Researcher: The target is a bacterial protein containing a DUF1330 domain. Where is the site on it?

Modeller: It runs along a helix, through a short loop and onto a strand, mixing nonpolar and charged side chains. All structures here are predicted, and every effect on binding is a computational judgement of the modelled interface, not a measurement.

Researcher: The target sequence is: MSTFVFATAEYTDKAEYNRYVELSTPIFMREGVKVLGNDETAKFSGIDGEKAILLEFRDQAHMRHFFALPDYQAAAKHRDAGAKMRMVTFRRMPAL

The starting design, an 89-residue helical minibinder, is: SEEEEEEGLGYLRQTGMDPEEAIEEFLEAMGVSDAELKLRVLRALLREVDALIEEGDSRAKRRYKRALERLRRRVRREYRRELEEEEEQ

Here is the predicted structure of the unmutated complex.
């Protein structure tokens, strides 16, 4: 069953965030992660953010594998240096 | 079969579109719109595909590499024109 990651970002250093984008894009492409949303025009109510991000992984094992990748972890240091991130993970609801 | 995507070509495996169009859509999805950032990302993607080819060459990987090279050349031409226009103002 597929797994979602929803995140919000508030930029603190766009150059560092762009370094994360540069390093992580090949990893996202290689792993086949679906980027369902990456939207700086998103409207926020009840929570703070400048950008909303929605990812879909094949399952929880794929998600855990992805976030454990050493090259992703190295890239993610630039993400955290460039933005205040908040994240929640949850499963896709089964369809009948 | 060789016409299916190889290991390491995950996103391209999920789409049936022209590789250059698929790459542009993926860059848009990643928020890569600035020409300077695009060039850095395309260079990184080229390094990744070269590594994949070294591990095991295939028509799919070569097709992907050619699409990256074409896109990089196009973006470089656009970026150079932008710089020249700024110098002329």
């Amino acid at each position: 069953m597929s797994t979602f990651v929803f995140a919000t970002a508030e930029y603190t250093d766009k150059a560092e965030y762009n370094r994360y984008v540069e390093l992580s894009t090949p990893i996202f492409m290689r792993e086949g992660v679906k980027v369902l949303g990456n939207d700086e025009t998103a409207k926020f109510s009840g929570i703070d953010g400048e950008k909303a991000i929605l990812l879909e992984f094949r399952d929880q094992a794929h998600m855990r594998h992805f976030f454990a990748l050493p090259d992703y972890q190295a890239a993610a240091k630039h993400r955290d240096a460039g933005a205040k991130m908040r994240m929640v993970t949850f499963r896709r609801m089964p369809a009948l | 079969s060789e016409e299916e995507e190889e290991e390491g070509l995950g996103y391209l495996r999920q789409t049936g579109m022209d590789p250059e169009e698929a790459i542009e859509e993926f860059l848009e999805a990643m928020g890569v719109s600035d020409a300077e950032l695009k060039l850095r990302v395309l260079r990184a993607l080229l390094r990744e595909v070269d590594a994949l080819i070294e591990e095991g060459d295939s028509r799919a990987k070569r097709r992907y590499k050619r699409a990256l090279e074409r896109l990089r050349r196009r973006v470089r031409r656009e970026y150079r024109r932008e710089l020249e226009e700024e110098e002329e103002q």

What does the substitution E25A do? Binder Glu25, in helix 3, has no lasting contact with the target.

Modeller: Computed binding goes up, and this mutant becomes the working design. Ala25 makes no contact either, but binder Tyr11 moves from target Met29 to Lys34, and binder Leu45 gains target Thr25. The benefit is probably indirect.

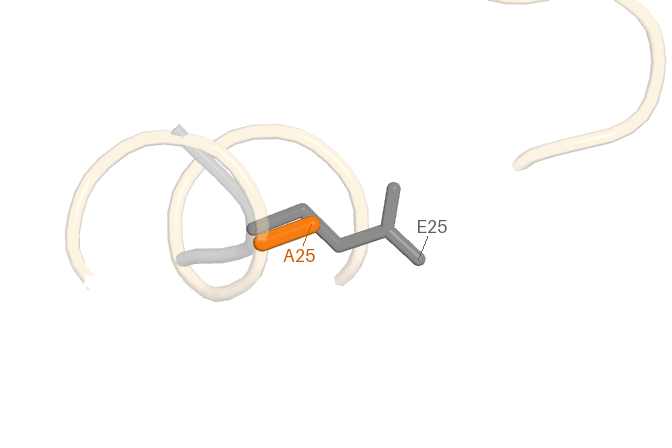
E25A has no target residue near enough to draw; in the close-ups, old side chains are gray, new ones orange and target residues blue. Here and below, any dashes link polar atoms that lie close in one sampled model; the description keeps to bonds found in a majority of the models.

Researcher: What about A25E, L45I, D50E and K61E together? Of these, only Leu45 in helix 4 meets the target, at Thr25, Pro26 and Met29.

Modeller: The mutant is a poorer predicted binder. Ile45 loses target Thr25, and the previous substitution is reversed. Either could contribute.

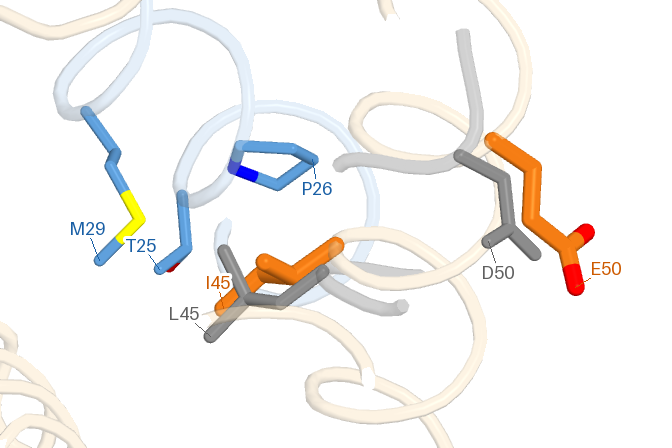
L45I and D50E, with target Thr25, Pro26 and Met29.

Researcher: And E7L, at a binder loop position with no steady target contact?

Modeller: Predicted binding is much weaker. Leu7 also stays clear of the target. Packing rearranges elsewhere, but the contacts don't explain the size of the drop.

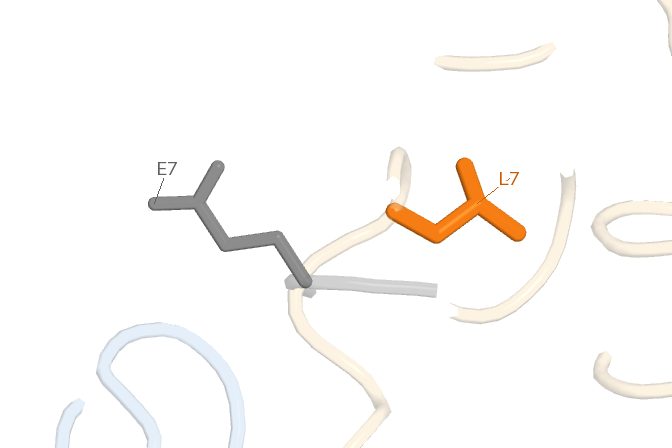
E7L, with no target residue within drawing range.

Researcher: Leu52, in binder helix 4, doesn't engage the target. How does L52M fare?

Modeller: The modelled interaction gets stronger, so it joins the working design. Met52 lies against target Met29 and Arg30. Its longer, flexible side chain probably reaches a surface that leucine cannot.

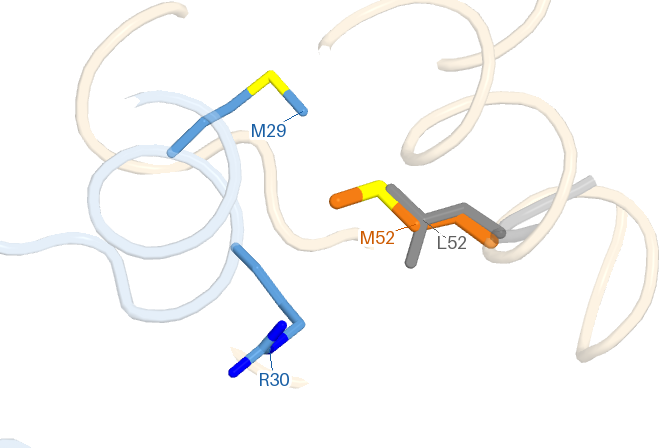
L52M, with target Met29 and Arg30.

Researcher: Leu46, in the same helix, has no target partner either. What of L46E?

Modeller: It scores below the working design. Glu46 gains nothing, and binder Val49 loses target Met29. Leucine may help support this helix within the binder.

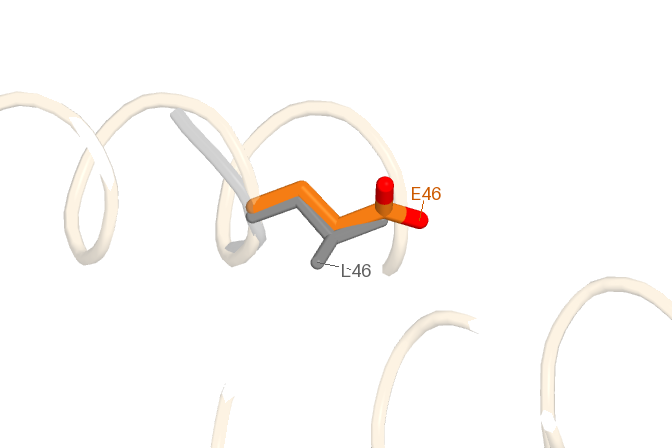
L46E, with no target residue close enough to show.

Researcher: Next is A29Y. Binder Ala29, in helix 3, rests on target Val35 and makes a backbone hydrogen bond to Asn38.

Modeller: Computed binding falls sharply. Tyr29 adds packing and hydrogen bonds along the target strand, but the binder shifts, and its Phe26 loses target Thr25 and Phe28. The ring likely needs more room than the original fit allows.

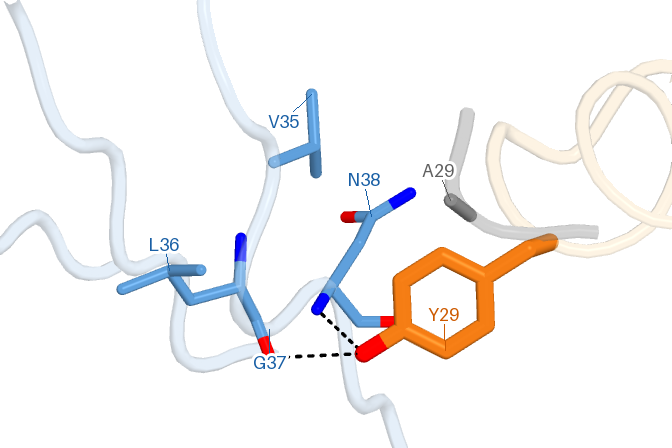
A29Y, with target Val35, Leu36, Gly37 and Asn38.

Researcher: How about G8H, R40L, E48K and V49L? Gly8 grazes target Met29 and Arg30, and Val49 touches Met29. Arg40 and Glu48 form salt bridges with target Glu22 and Arg30, respectively.

Modeller: This is a far poorer predicted binder. Both salt bridges go, and Leu49 loses contact. Lys48 pairs with target Asp71 but sits near the like-charged Arg30. Poorer charge matching is plausible, though no substitution is isolated.

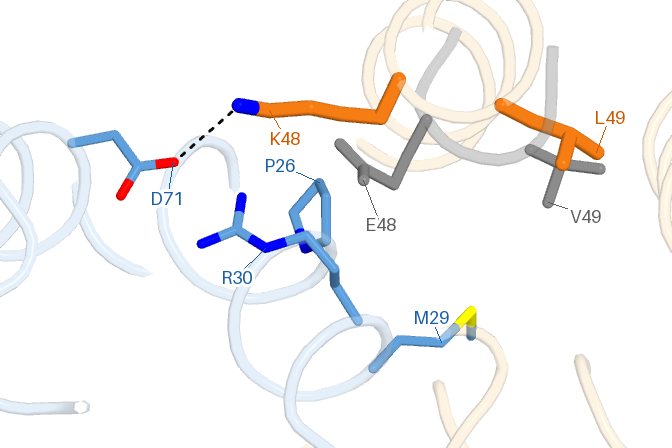
E48K and V49L, with target Pro26, Met29, Arg30 and Asp71.

Researcher: What does E5R do? Glu5, in binder helix 1, makes no stable target contact.

Modeller: Predicted binding is essentially unchanged, and the working design stays. Arg5 finds no partner either, so this charge seems to matter little.

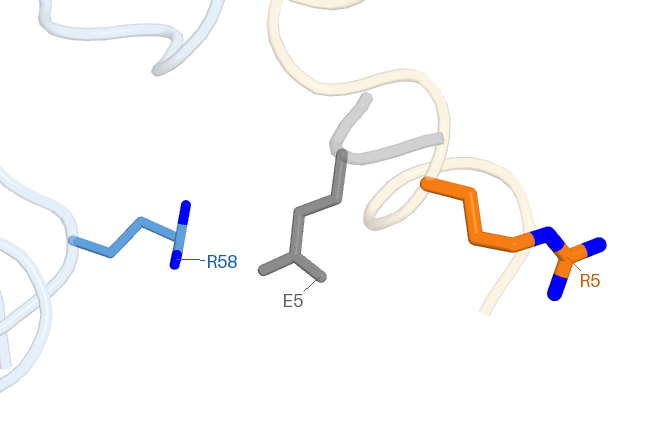
E5R, with target Arg58.

Researcher: And E48R alone? Glu48 lies against target Pro26, Met29 and Arg30, besides forming its salt bridge.

Modeller: The modelled interaction gets much weaker. Arg48 loses that packing and puts positive charge beside target Arg30, and the binder is displaced. Attraction has probably turned to repulsion, consistent with the lysine mutant.

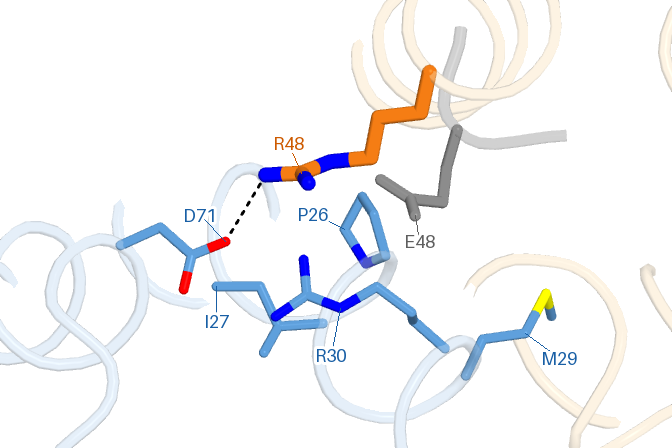
E48R, with target Pro26, Ile27, Met29, Arg30 and Asp71.

Researcher: Consider Y11T, L12Y, R40T and L45Y. In helix 2, Tyr11 touches target Lys34 and Leu12 touches Met29. Arg40 pairs with target Glu22, and Leu45 covers Thr25, Pro26 and Met29.

Modeller: The mutant scores far below the working design. No reliable binding arrangement emerges, so new contacts can't be read. Altering so many contacting residues at once may be too disruptive.

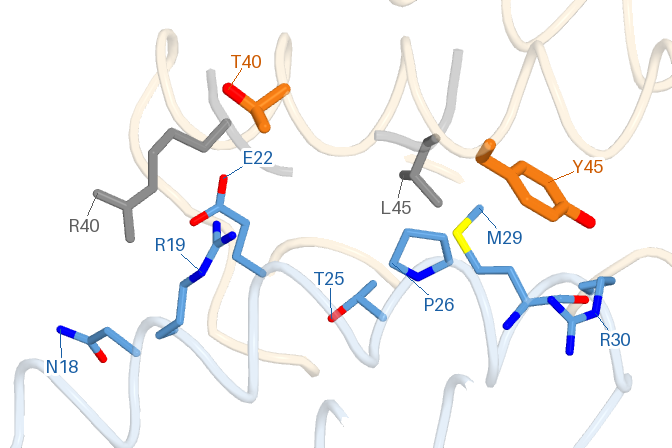
L45Y and R40T, with target Asn18, Arg19, Glu22, Thr25, Pro26, Met29 and Arg30.

Researcher: What about M30F, R40G, L45K and V49P? Binder Met30 sits on target Thr25 and Phe28, and the other three line the contact face of helix 4.

Modeller: Computed binding drops steeply, and the binder's placement is uncertain. Glycine and proline tend to destabilize helices, and lysine brings charge to a nonpolar patch, but their shares can't be separated.

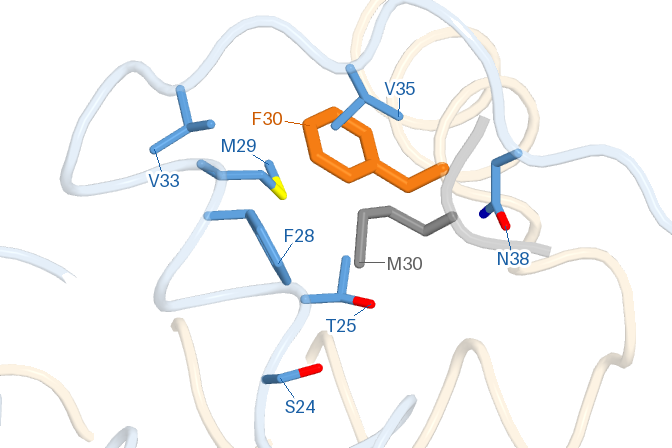
M30F, with target Ser24, Thr25, Phe28, Met29, Val33, Val35 and Asn38.

Researcher: Binder Leu37, early in helix 4, leans on target Asn18. What happens with L37Q?

Modeller: Predicted binding is far weaker. Gln37 contacts target Glu22 instead, and the binder moves, with its Tyr11 and Leu12 losing their partners. A nonpolar side chain may be needed to seat this end of the helix.

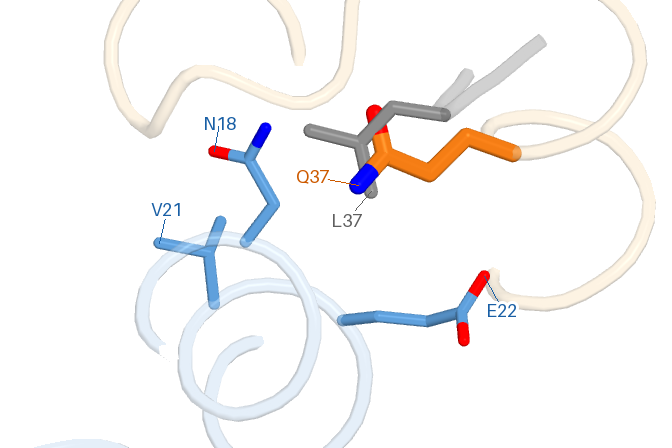
L37Q, with target Asn18, Val21 and Glu22.

Researcher: Now take Y11P, M17G, A35N and M52I. Tyr11 meets target Lys34, Met52 meets Met29 and Arg30, and the other two have no steady partners.

Modeller: The result is a much poorer predicted binder. It sits differently, with Pro11 on target Met29 and Ile52 out of contact. The lost reach at 52 could contribute, as could proline in helix 2.

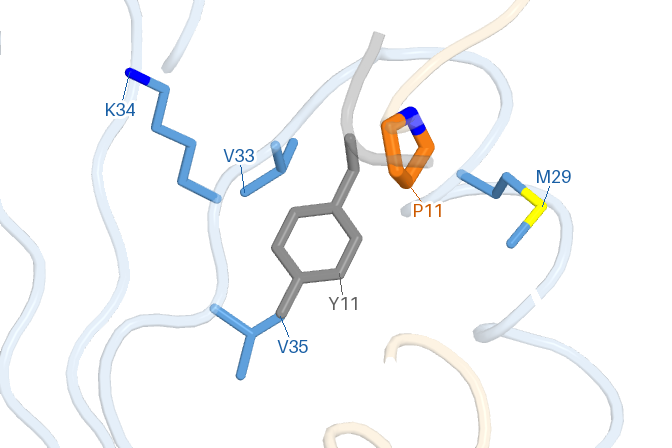
Y11P, with target Met29, Val33, Lys34 and Val35.

Researcher: And G8A, L12Y, L37H and A44T? Gly8 only brushes the target, while Leu12, Leu37 and Ala44 touch its Met29, Asn18 and Pro26, respectively.

Modeller: Computed binding goes down a long way. Ala8 and Tyr12 make no steady contact, while Thr44 keeps target Pro26. His37 moves to target Glu22 as the binder shifts, echoing glutamine there, though it can't be blamed alone.

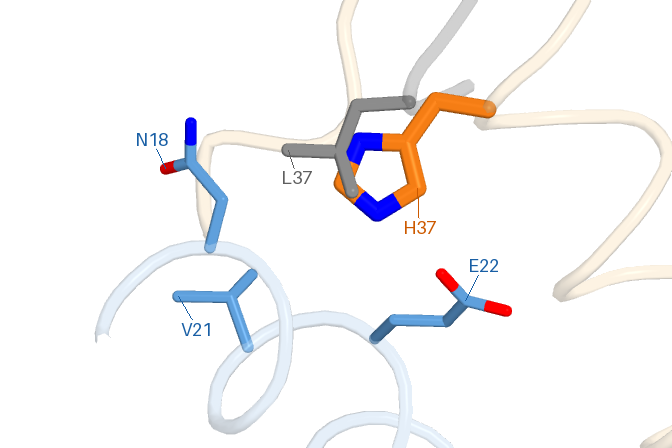
L37H, with target Asn18, Val21 and Glu22.

Researcher: What of F26L, E55R, A60T and E84R? Only Phe26, in helix 3, engages the target, through Thr25, Phe28 and Met29.

Modeller: This mutant scores above the working design and replaces it. Leu26 keeps target Thr25 and Met29 but loses Phe28, and the other three make no steady contact. The contacts don't explain the gain, and no single substitution can be credited.

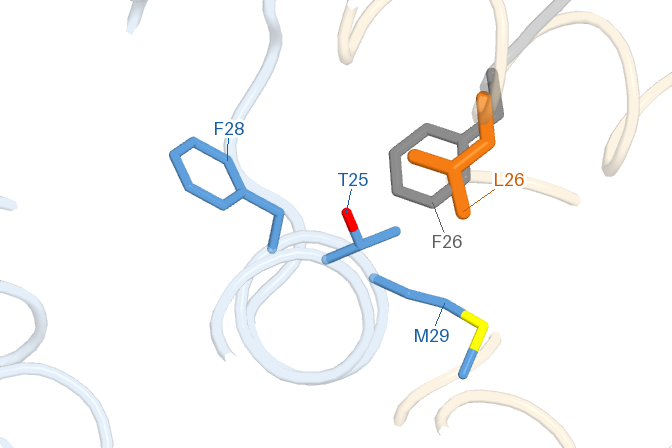
F26L, with target Thr25, Phe28 and Met29.

Researcher: How does L37M compare, again replacing the leucine on target Asn18?

Modeller: Computed binding holds about level, so leucine stays. Met37 keeps target Asn18 and adds Val21, while binder Val41 loses target Glu22. That fits a preference for nonpolar side chains here.

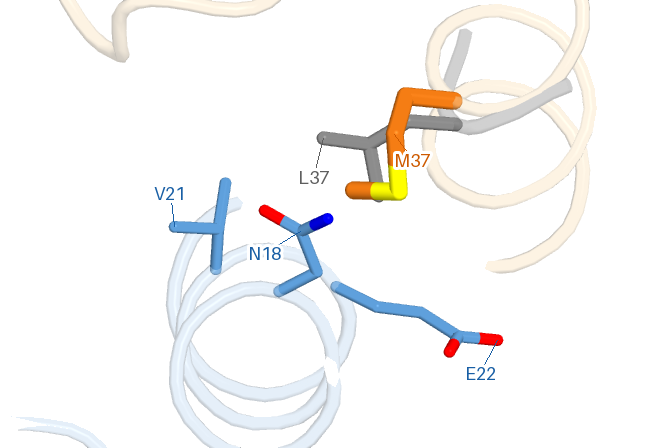
L37M, with target Asn18, Val21 and Glu22.

Researcher: And A29S, where alanine meets target Val35 and Asn38?

Modeller: It scores about the same and isn't kept. Ser29 preserves the packing and the backbone hydrogen bond. Set beside tyrosine, this suggests that small size is what counts.

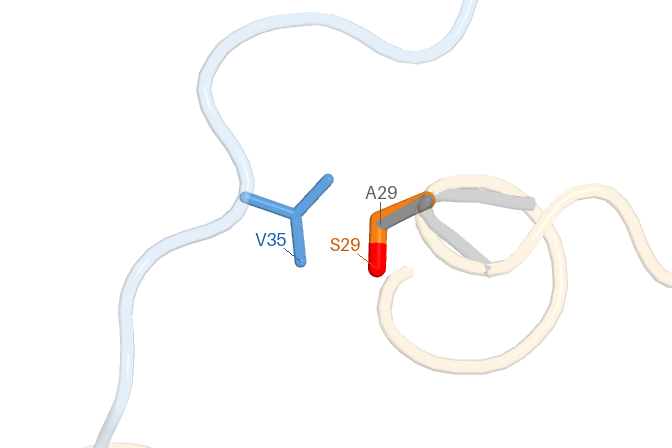
A29S, with target Val35.

Researcher: What about L26A, V32G, L37M and L45R? Leu26 and Leu45 both cover target Thr25 and Met29, Val32 skims Val21, and Leu37 touches Asn18.

Modeller: The modelled interaction is far weaker, with no dependable docked structure. L37M is tolerated alone, so suspicion falls on the others, which remove nonpolar bulk or add charge at the central patch.

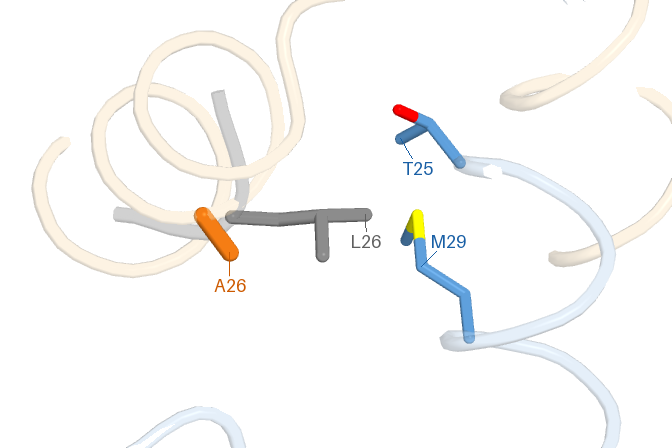
L26A, with target Thr25 and Met29.

Researcher: And Y11F? Binder Tyr11 now rests against target Gly32 and Lys34.

Modeller: Predicted binding barely changes, and tyrosine stays. Phe11 has the same partners, so the hydroxyl seems dispensable.

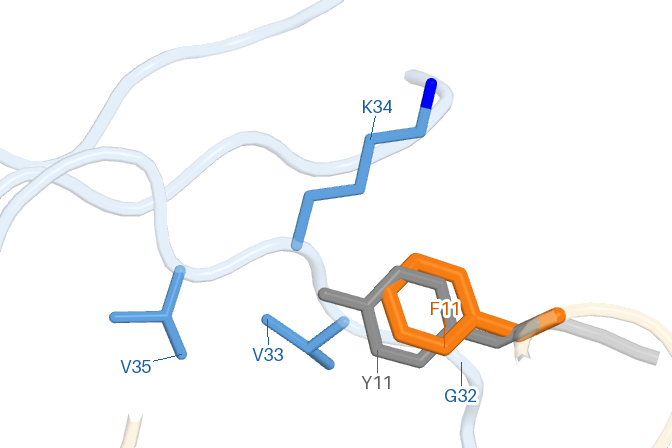
Y11F, with target Gly32, Val33, Lys34 and Val35.

Researcher: Which design is best overall?

Modeller: The one carrying E25A, L52M, F26L, E55R, A60T and E84R. It is a far better predicted binder than the start, with a confidently modelled interface.

Its sequence is: SEEEEEEGLGYLRQTGMDPEEAIEALLEAMGVSDAELKLRVLRALLREVDAMIERGDSRTKRRYKRALERLRRRVRREYRRELREEEEQ

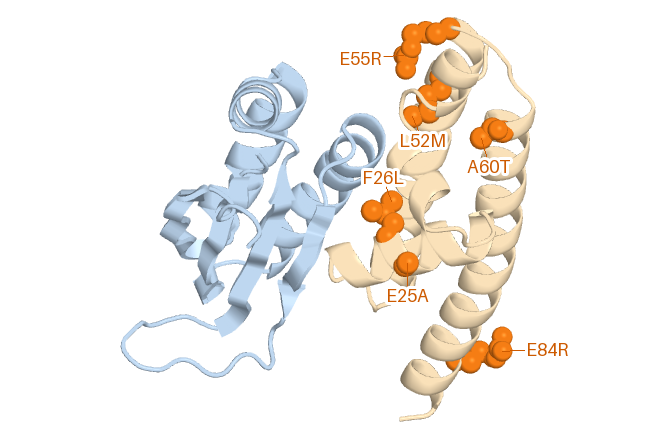
The whole final complex, with the target pale blue, the binder pale orange and side chains that differ from the start as orange spheres.

Researcher: What does this target want from a binder?

Modeller: The predictions favor nonpolar cover over target Thr25, Pro26, Phe28 and Met29, supplied by binder Leu9, Leu12, Leu26, Met30, Val41, Ala44 and Leu45, with Met52 reaching target Arg30. Opposite charges flank that patch: binder Glu48 pairs with target Arg30, and binder Arg40 with target Glu22, though Arg40 is never changed alone.

At the edges, they favor leucine or methionine at binder position 37, a small residue at 29 against the target strand, and an aromatic ring at 11. They disfavor positive charge at 48, bulk at 29 and polar residues at 37. Binder positions without target contacts need care too, since the predictions prefer Ala25, Glu7 and Leu46 to the alternatives tried.